Interviewer: The target is a ubiquitin-like domain-containing protein from Bacteroidota: MADYNETSVINVIIRLMPGGDELDVELPLYSTGKEIIEELLNSDLVPRNDPQGNPYTYKLVSKDSGMEIVPEKSLHSLGVKAGNTLLMMPELVAGA

The starting antibody Fv, numbered sequentially along each chain, is: VH: EVQLVESGGGLVQPGGSLRLSCAASGFTFSDYDMVWVRQAPGKGLEWVAFISYSGVIKYYADTMKGRFTISRDNSKNTLYLQMNSLRAEDTAVYYCTRVDPTTYILDVWGQGTLVTVSS VL: DIQMTQSPSSLSASVGDRVTITCSASSSKGYLYWYQQKPGKSPKPWIYRDSNLVSGVPSRFSGSGSGTDFTLTISSLQPEDFATYYCQHGGNLPSTFGQGTKVEIK

Every structure and binding outcome here is computed rather than measured.

What does heavy K58F do?

Designer: Heavy K58, in CDR-H2, forms salt bridges with target E6 and E26 and pairs backbones with the latter. The mutation is predicted to diminish binding sharply. No reliable pose emerges, probably because phenylalanine cannot complement those acids.

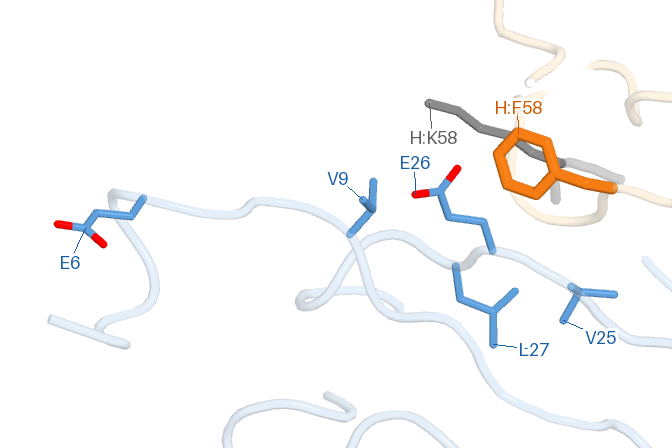
Heavy K58F near target E6 and E26, with the old side chain gray, the new one orange and target residues blue. Throughout, dashed lines are the polar contacts of just the one model drawn; the text goes by what most predictions agree on, which may be fewer bonds.

Interviewer: And heavy K58R/Y104R?

Designer: This alters the same lysine and heavy Y104 in CDR-H3, which rests against target D44. The modelled interface improves, and this becomes the parent sequence. Heavy R58 keeps the bridge to target E6 and the backbone bond to E26, while heavy R104 hydrogen-bonds to the target S43 backbone. Extra positive charge may suit this acidic surface, though neither mutation can be credited alone.

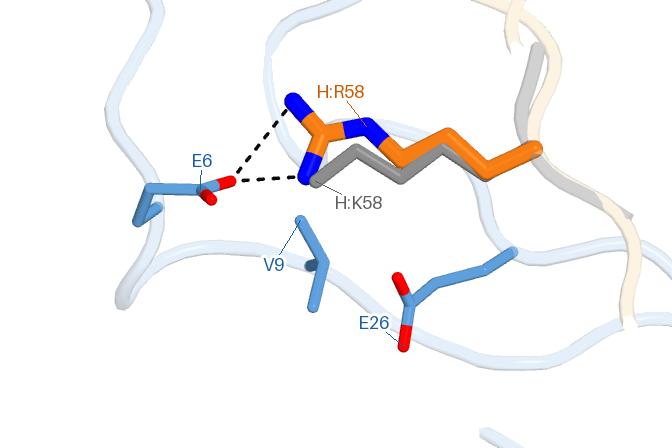
Heavy K58R beside target E6, V9 and E26.

Interviewer: What about heavy I57S/light L93Y?

Designer: Heavy I57, in CDR-H2, lies against target E39, L40 and L45, and light L93, in CDR-L3, also meets L45. This mutant is expected to be a much weaker binder. It cannot be placed confidently; lost hydrophobic packing or tyrosine's bulk could be responsible.

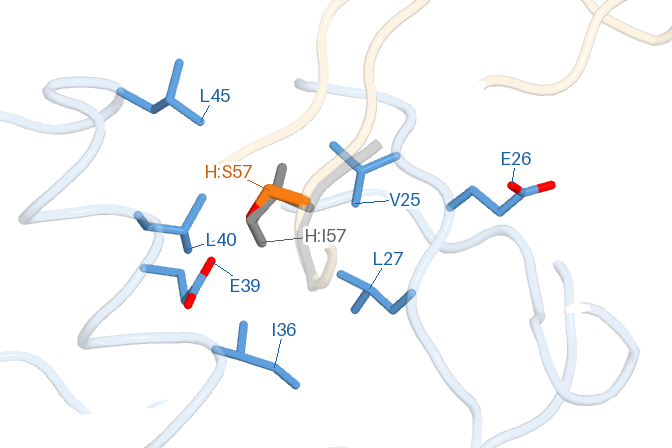
Heavy I57S overlaid on the parent pose, with target E39, L40 and L45.

Interviewer: How does heavy Y53R fare?

Designer: This CDR-H2 tyrosine hydrogen-bonds to target E39 and N42, on a helix. Arginine is predicted to boost binding and joins the parent sequence. It touches target N42 and bonds to its backbone. There is no new salt bridge, so any benefit from charge is presumably longer-range.

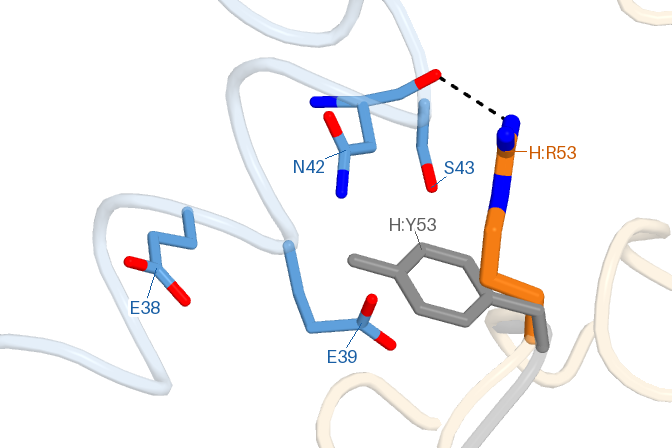
Heavy Y53R with target E38, E39 and N42.

Interviewer: And heavy R104N?

Designer: The arginine contacts target S43 and bonds to its backbone. The modelled interface deteriorates greatly, so arginine stays. Asparagine hydrogen-bonds to target D44 instead, apparently a poor exchange for the charge and backbone contact.

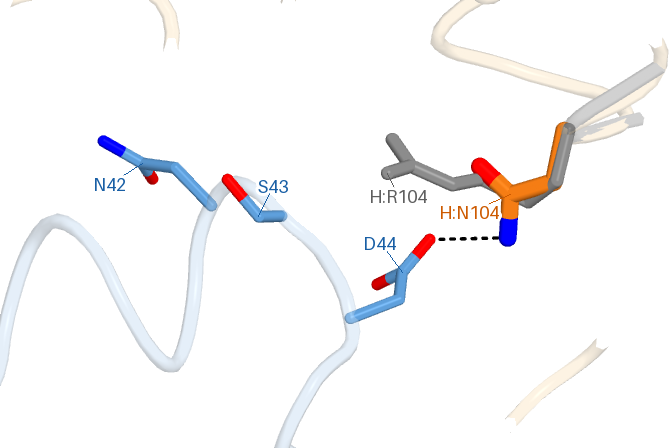
Heavy R104N near target S43 and D44.

Interviewer: What happens with heavy I57D/Y59H?

Designer: Heavy I57 now nestles among target V25, E39 and L40, and heavy Y59 leans on target D24. The pair is predicted to be very damaging. No dependable pose results. Aspartate beside hydrophobic residues and a glutamate looks costly, but histidine may contribute.

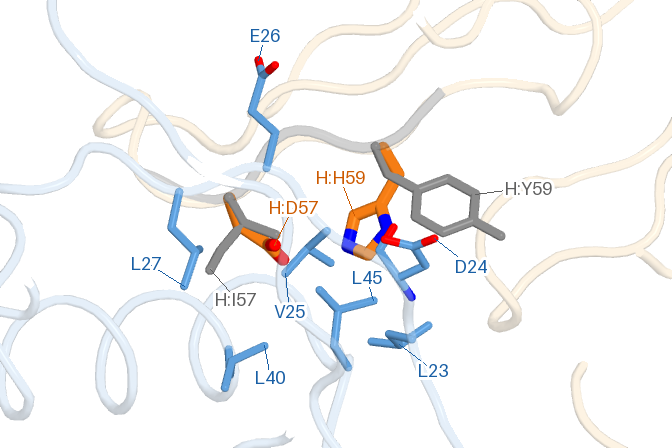
Heavy I57D/Y59H overlaid on the parent pose, with target D24, V25 and L40.

Interviewer: And heavy I57H/light L93I?

Designer: The isoleucine occupies that same patch, and the leucine touches target L45. This mutant is expected to be a far weaker binder. The antibody docks differently, with heavy H57 bonding to target D21 and the P18 backbone, and light I93 against target D44. Polar histidine may fit the original patch poorly, though its effect is not isolated.

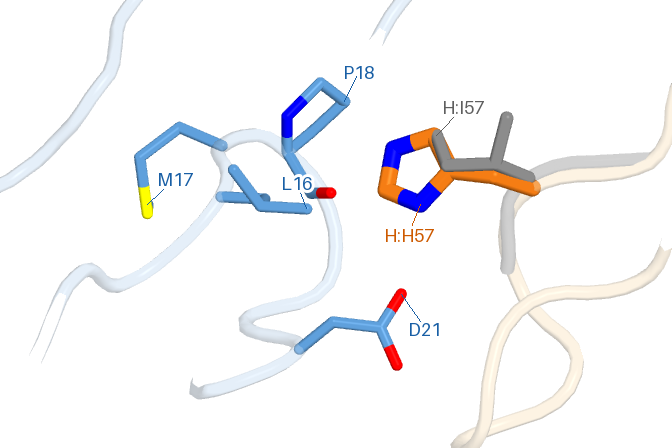
Heavy I57H with the parent overlaid on the mutant's pose, near target P18 and D21.

Interviewer: What about heavy I57Y alone?

Designer: Again the contacts at stake are target V25, E39 and L40. Tyrosine is predicted to diminish binding severely. There is no convincing pose, suggesting that the space cannot take a large ring.

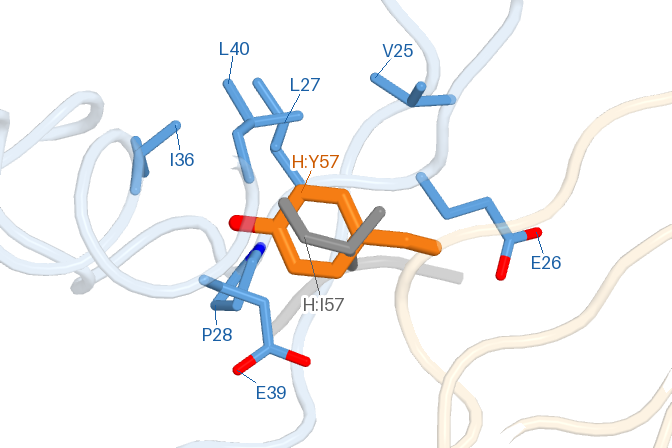
Heavy I57Y among target V25, E39 and L40.

Interviewer: And heavy R53D?

Designer: Heavy R53 holds the backbone of target N42. Reversing its charge is predicted to be highly damaging. The complex has no trustworthy arrangement, plausibly because target E38 and E39 repel aspartate.

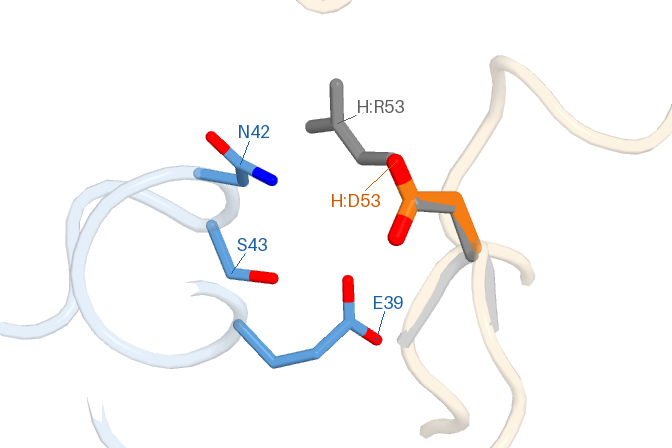
Heavy R53D overlaid on the parent pose, with target E39 and N42.

Interviewer: What comes of heavy R104Y/light L93V?

Designer: The old residues touch target S43 and L45, respectively. The mutant is expected to be a weaker binder, so the parent sequence stands. Tyrosine hydrogen-bonds to target R48 and the N42 backbone, while valine makes no lasting contact. The lost charge, the lost leucine contact or both may outweigh those new bonds.

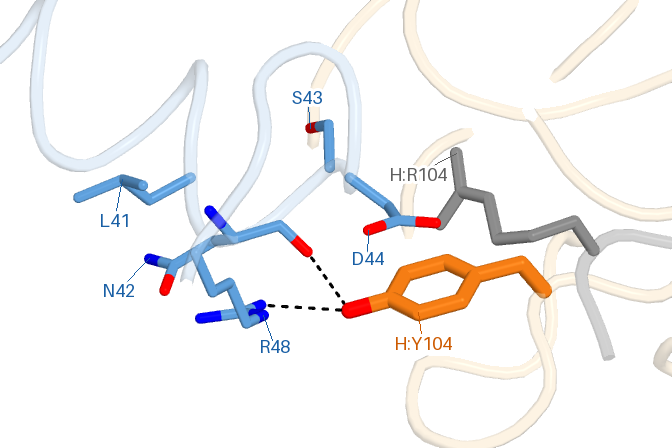
Heavy R104Y with target N42, S43, D44 and R48.

Interviewer: And heavy S54R?

Designer: This CDR-H2 serine hydrogen-bonds to target E39. The mutation is predicted to boost binding greatly and enters the parent sequence. Arginine keeps the backbone bond to target E39 and reaches the target's N-terminal loop, touching M1, forming a salt bridge with D3 and pairing backbones with Y4. Engaging both loop and helix likely explains the gain.

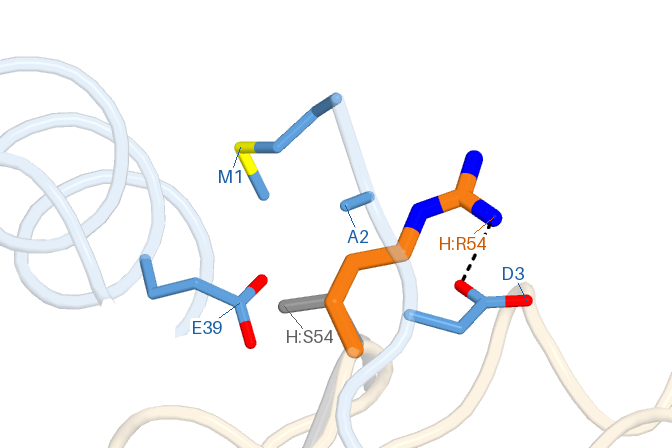
Heavy S54R beside target M1, D3 and E39.

Interviewer: How about heavy S52R/light N92H?

Designer: Heavy S52, in CDR-H2, hydrogen-bonds to target E39, while light N92, in CDR-L3, only grazes target D44 and L45. Together the mutations are predicted to be very damaging. The binding mode becomes uncertain. Arginine may be too large for the serine's place, although histidine could share the blame.

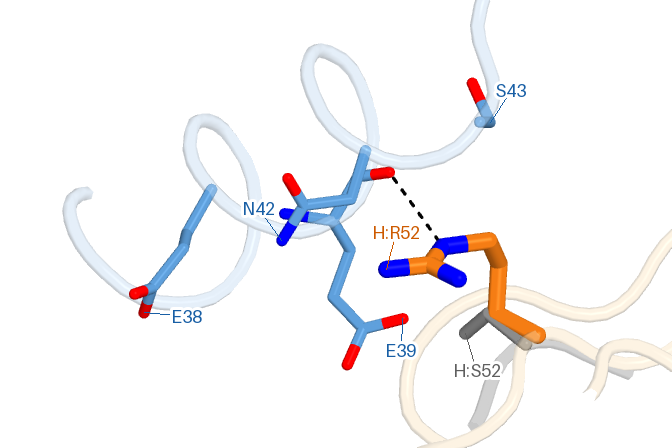
Heavy S52R near target E39 and S43.

Interviewer: And heavy G55R?

Designer: This CDR-H2 glycine just brushes target Y4, P28 and E39. The modelled interface deteriorates markedly. Arginine gains no firm contact, heavy R54 leaves target M1, and the parent's salt bridge from heavy framework R19 to target E6 disappears. The loop may need glycine's backbone freedom.

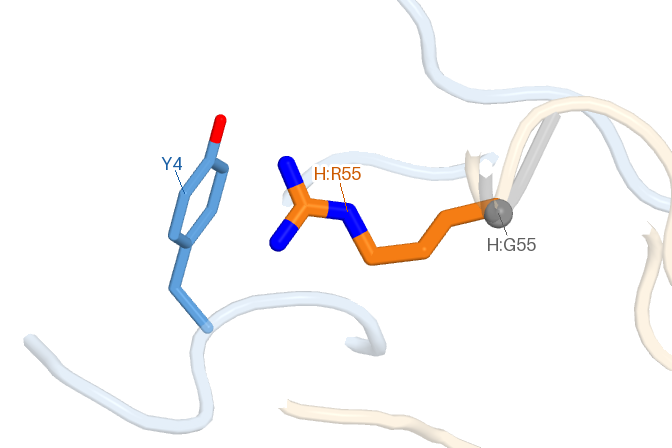
Heavy G55R beside target Y4.

Interviewer: What does heavy I57M do?

Designer: Isoleucine still sits against target V25, E39 and L40. Methionine is predicted to diminish binding substantially. It contacts target V25, L27 and L40, and salt bridges form elsewhere, but heavy R54 loses contacts with target M1 and Y4, and heavy R19 loses its bridge. Hydrophobicity alone seems insufficient; isoleucine's branched shape may position the loop.

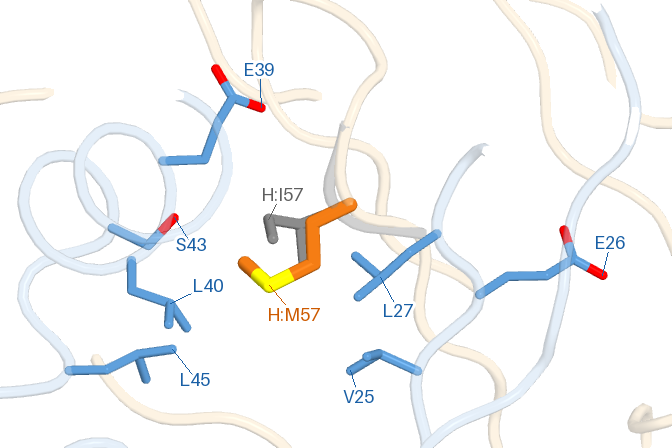
Heavy I57M among target V25, L27 and L40.

Interviewer: And heavy S52D?

Designer: The serine touches and hydrogen-bonds to target E39. The mutant is expected to be a much weaker binder. Aspartate puts a negative charge beside that glutamate, and repulsion probably unsettles the loop. Heavy R54 gains a bridge to target E39 but leaves M1, and heavy R53 loses its bond to target N42.

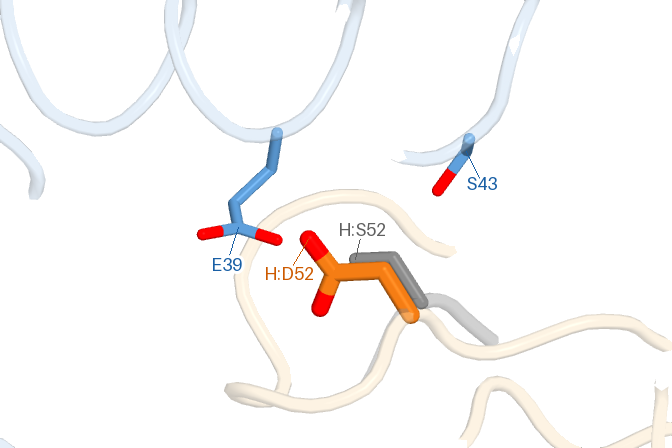
Heavy S52D with target E39 and S43.

Interviewer: What about heavy R53Y/R104G?

Designer: These arginines bond to the target backbone at N42 and S43. Replacing both is predicted to diminish binding. Tyrosine recovers its bonds to target E39 and N42, while glycine has no consistent partner. Losing two positive charges is a plausible cause.

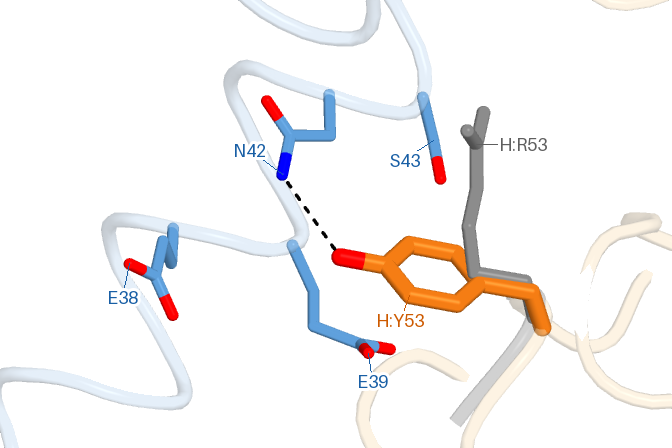
Heavy R53Y near target E39 and N42.

Interviewer: Which design comes out best?

Designer: Heavy Y53R/S54R/K58R/Y104R, with the light chain unchanged. Its interface is confidently modelled, and it is expected to be a far stronger binder than the start.

Its sequence is: VH: EVQLVESGGGLVQPGGSLRLSCAASGFTFSDYDMVWVRQAPGKGLEWVAFISRRGVIRYYADTMKGRFTISRDNSKNTLYLQMNSLRAEDTAVYYCTRVDPTTRILDVWGQGTLVTVSS VL: DIQMTQSPSSLSASVGDRVTITCSASSSKGYLYWYQQKPGKSPKPWIYRDSNLVSGVPSRFSGSGSGTDFTLTISSLQPEDFATYYCQHGGNLPSTFGQGTKVEIK

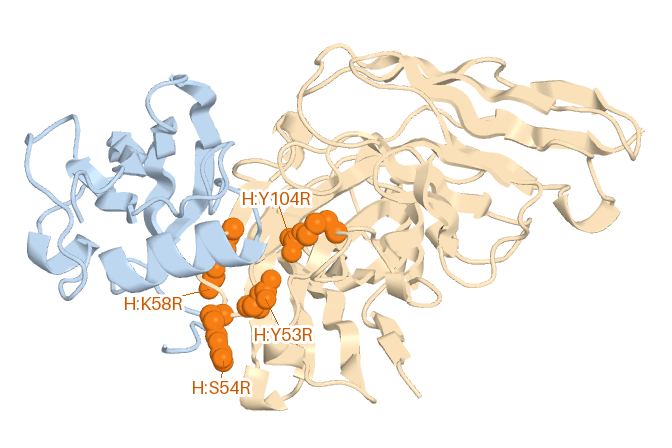
The final complex, with the target pale blue, the binder pale orange and heavy Y53R/S54R/K58R/Y104R as orange spheres.

Interviewer: What does this target want from a binder?

Designer: The predictions favor a positively charged CDR-H2 spanning the target's strand at D24 to E26, its helix around E39 and its N-terminal loop. They prefer arginine at heavy 54 to reach target D3, and at heavy 53 and 104 to meet the target backbone at N42 and S43. Heavy 58 suits a basic side chain, with its backbone paired to target E26.

Among those charges, they favor keeping small heavy S52 against target E39, glycine at heavy 55, and branched, hydrophobic heavy I57 against target V25 and L40. Light L93 covers target L45, though its contribution is never isolated. They argue against acids near target E39, phenylalanine at heavy 58, replacing heavy I57, and adding arginine indiscriminately, since it appears to help only where it has room and a partner.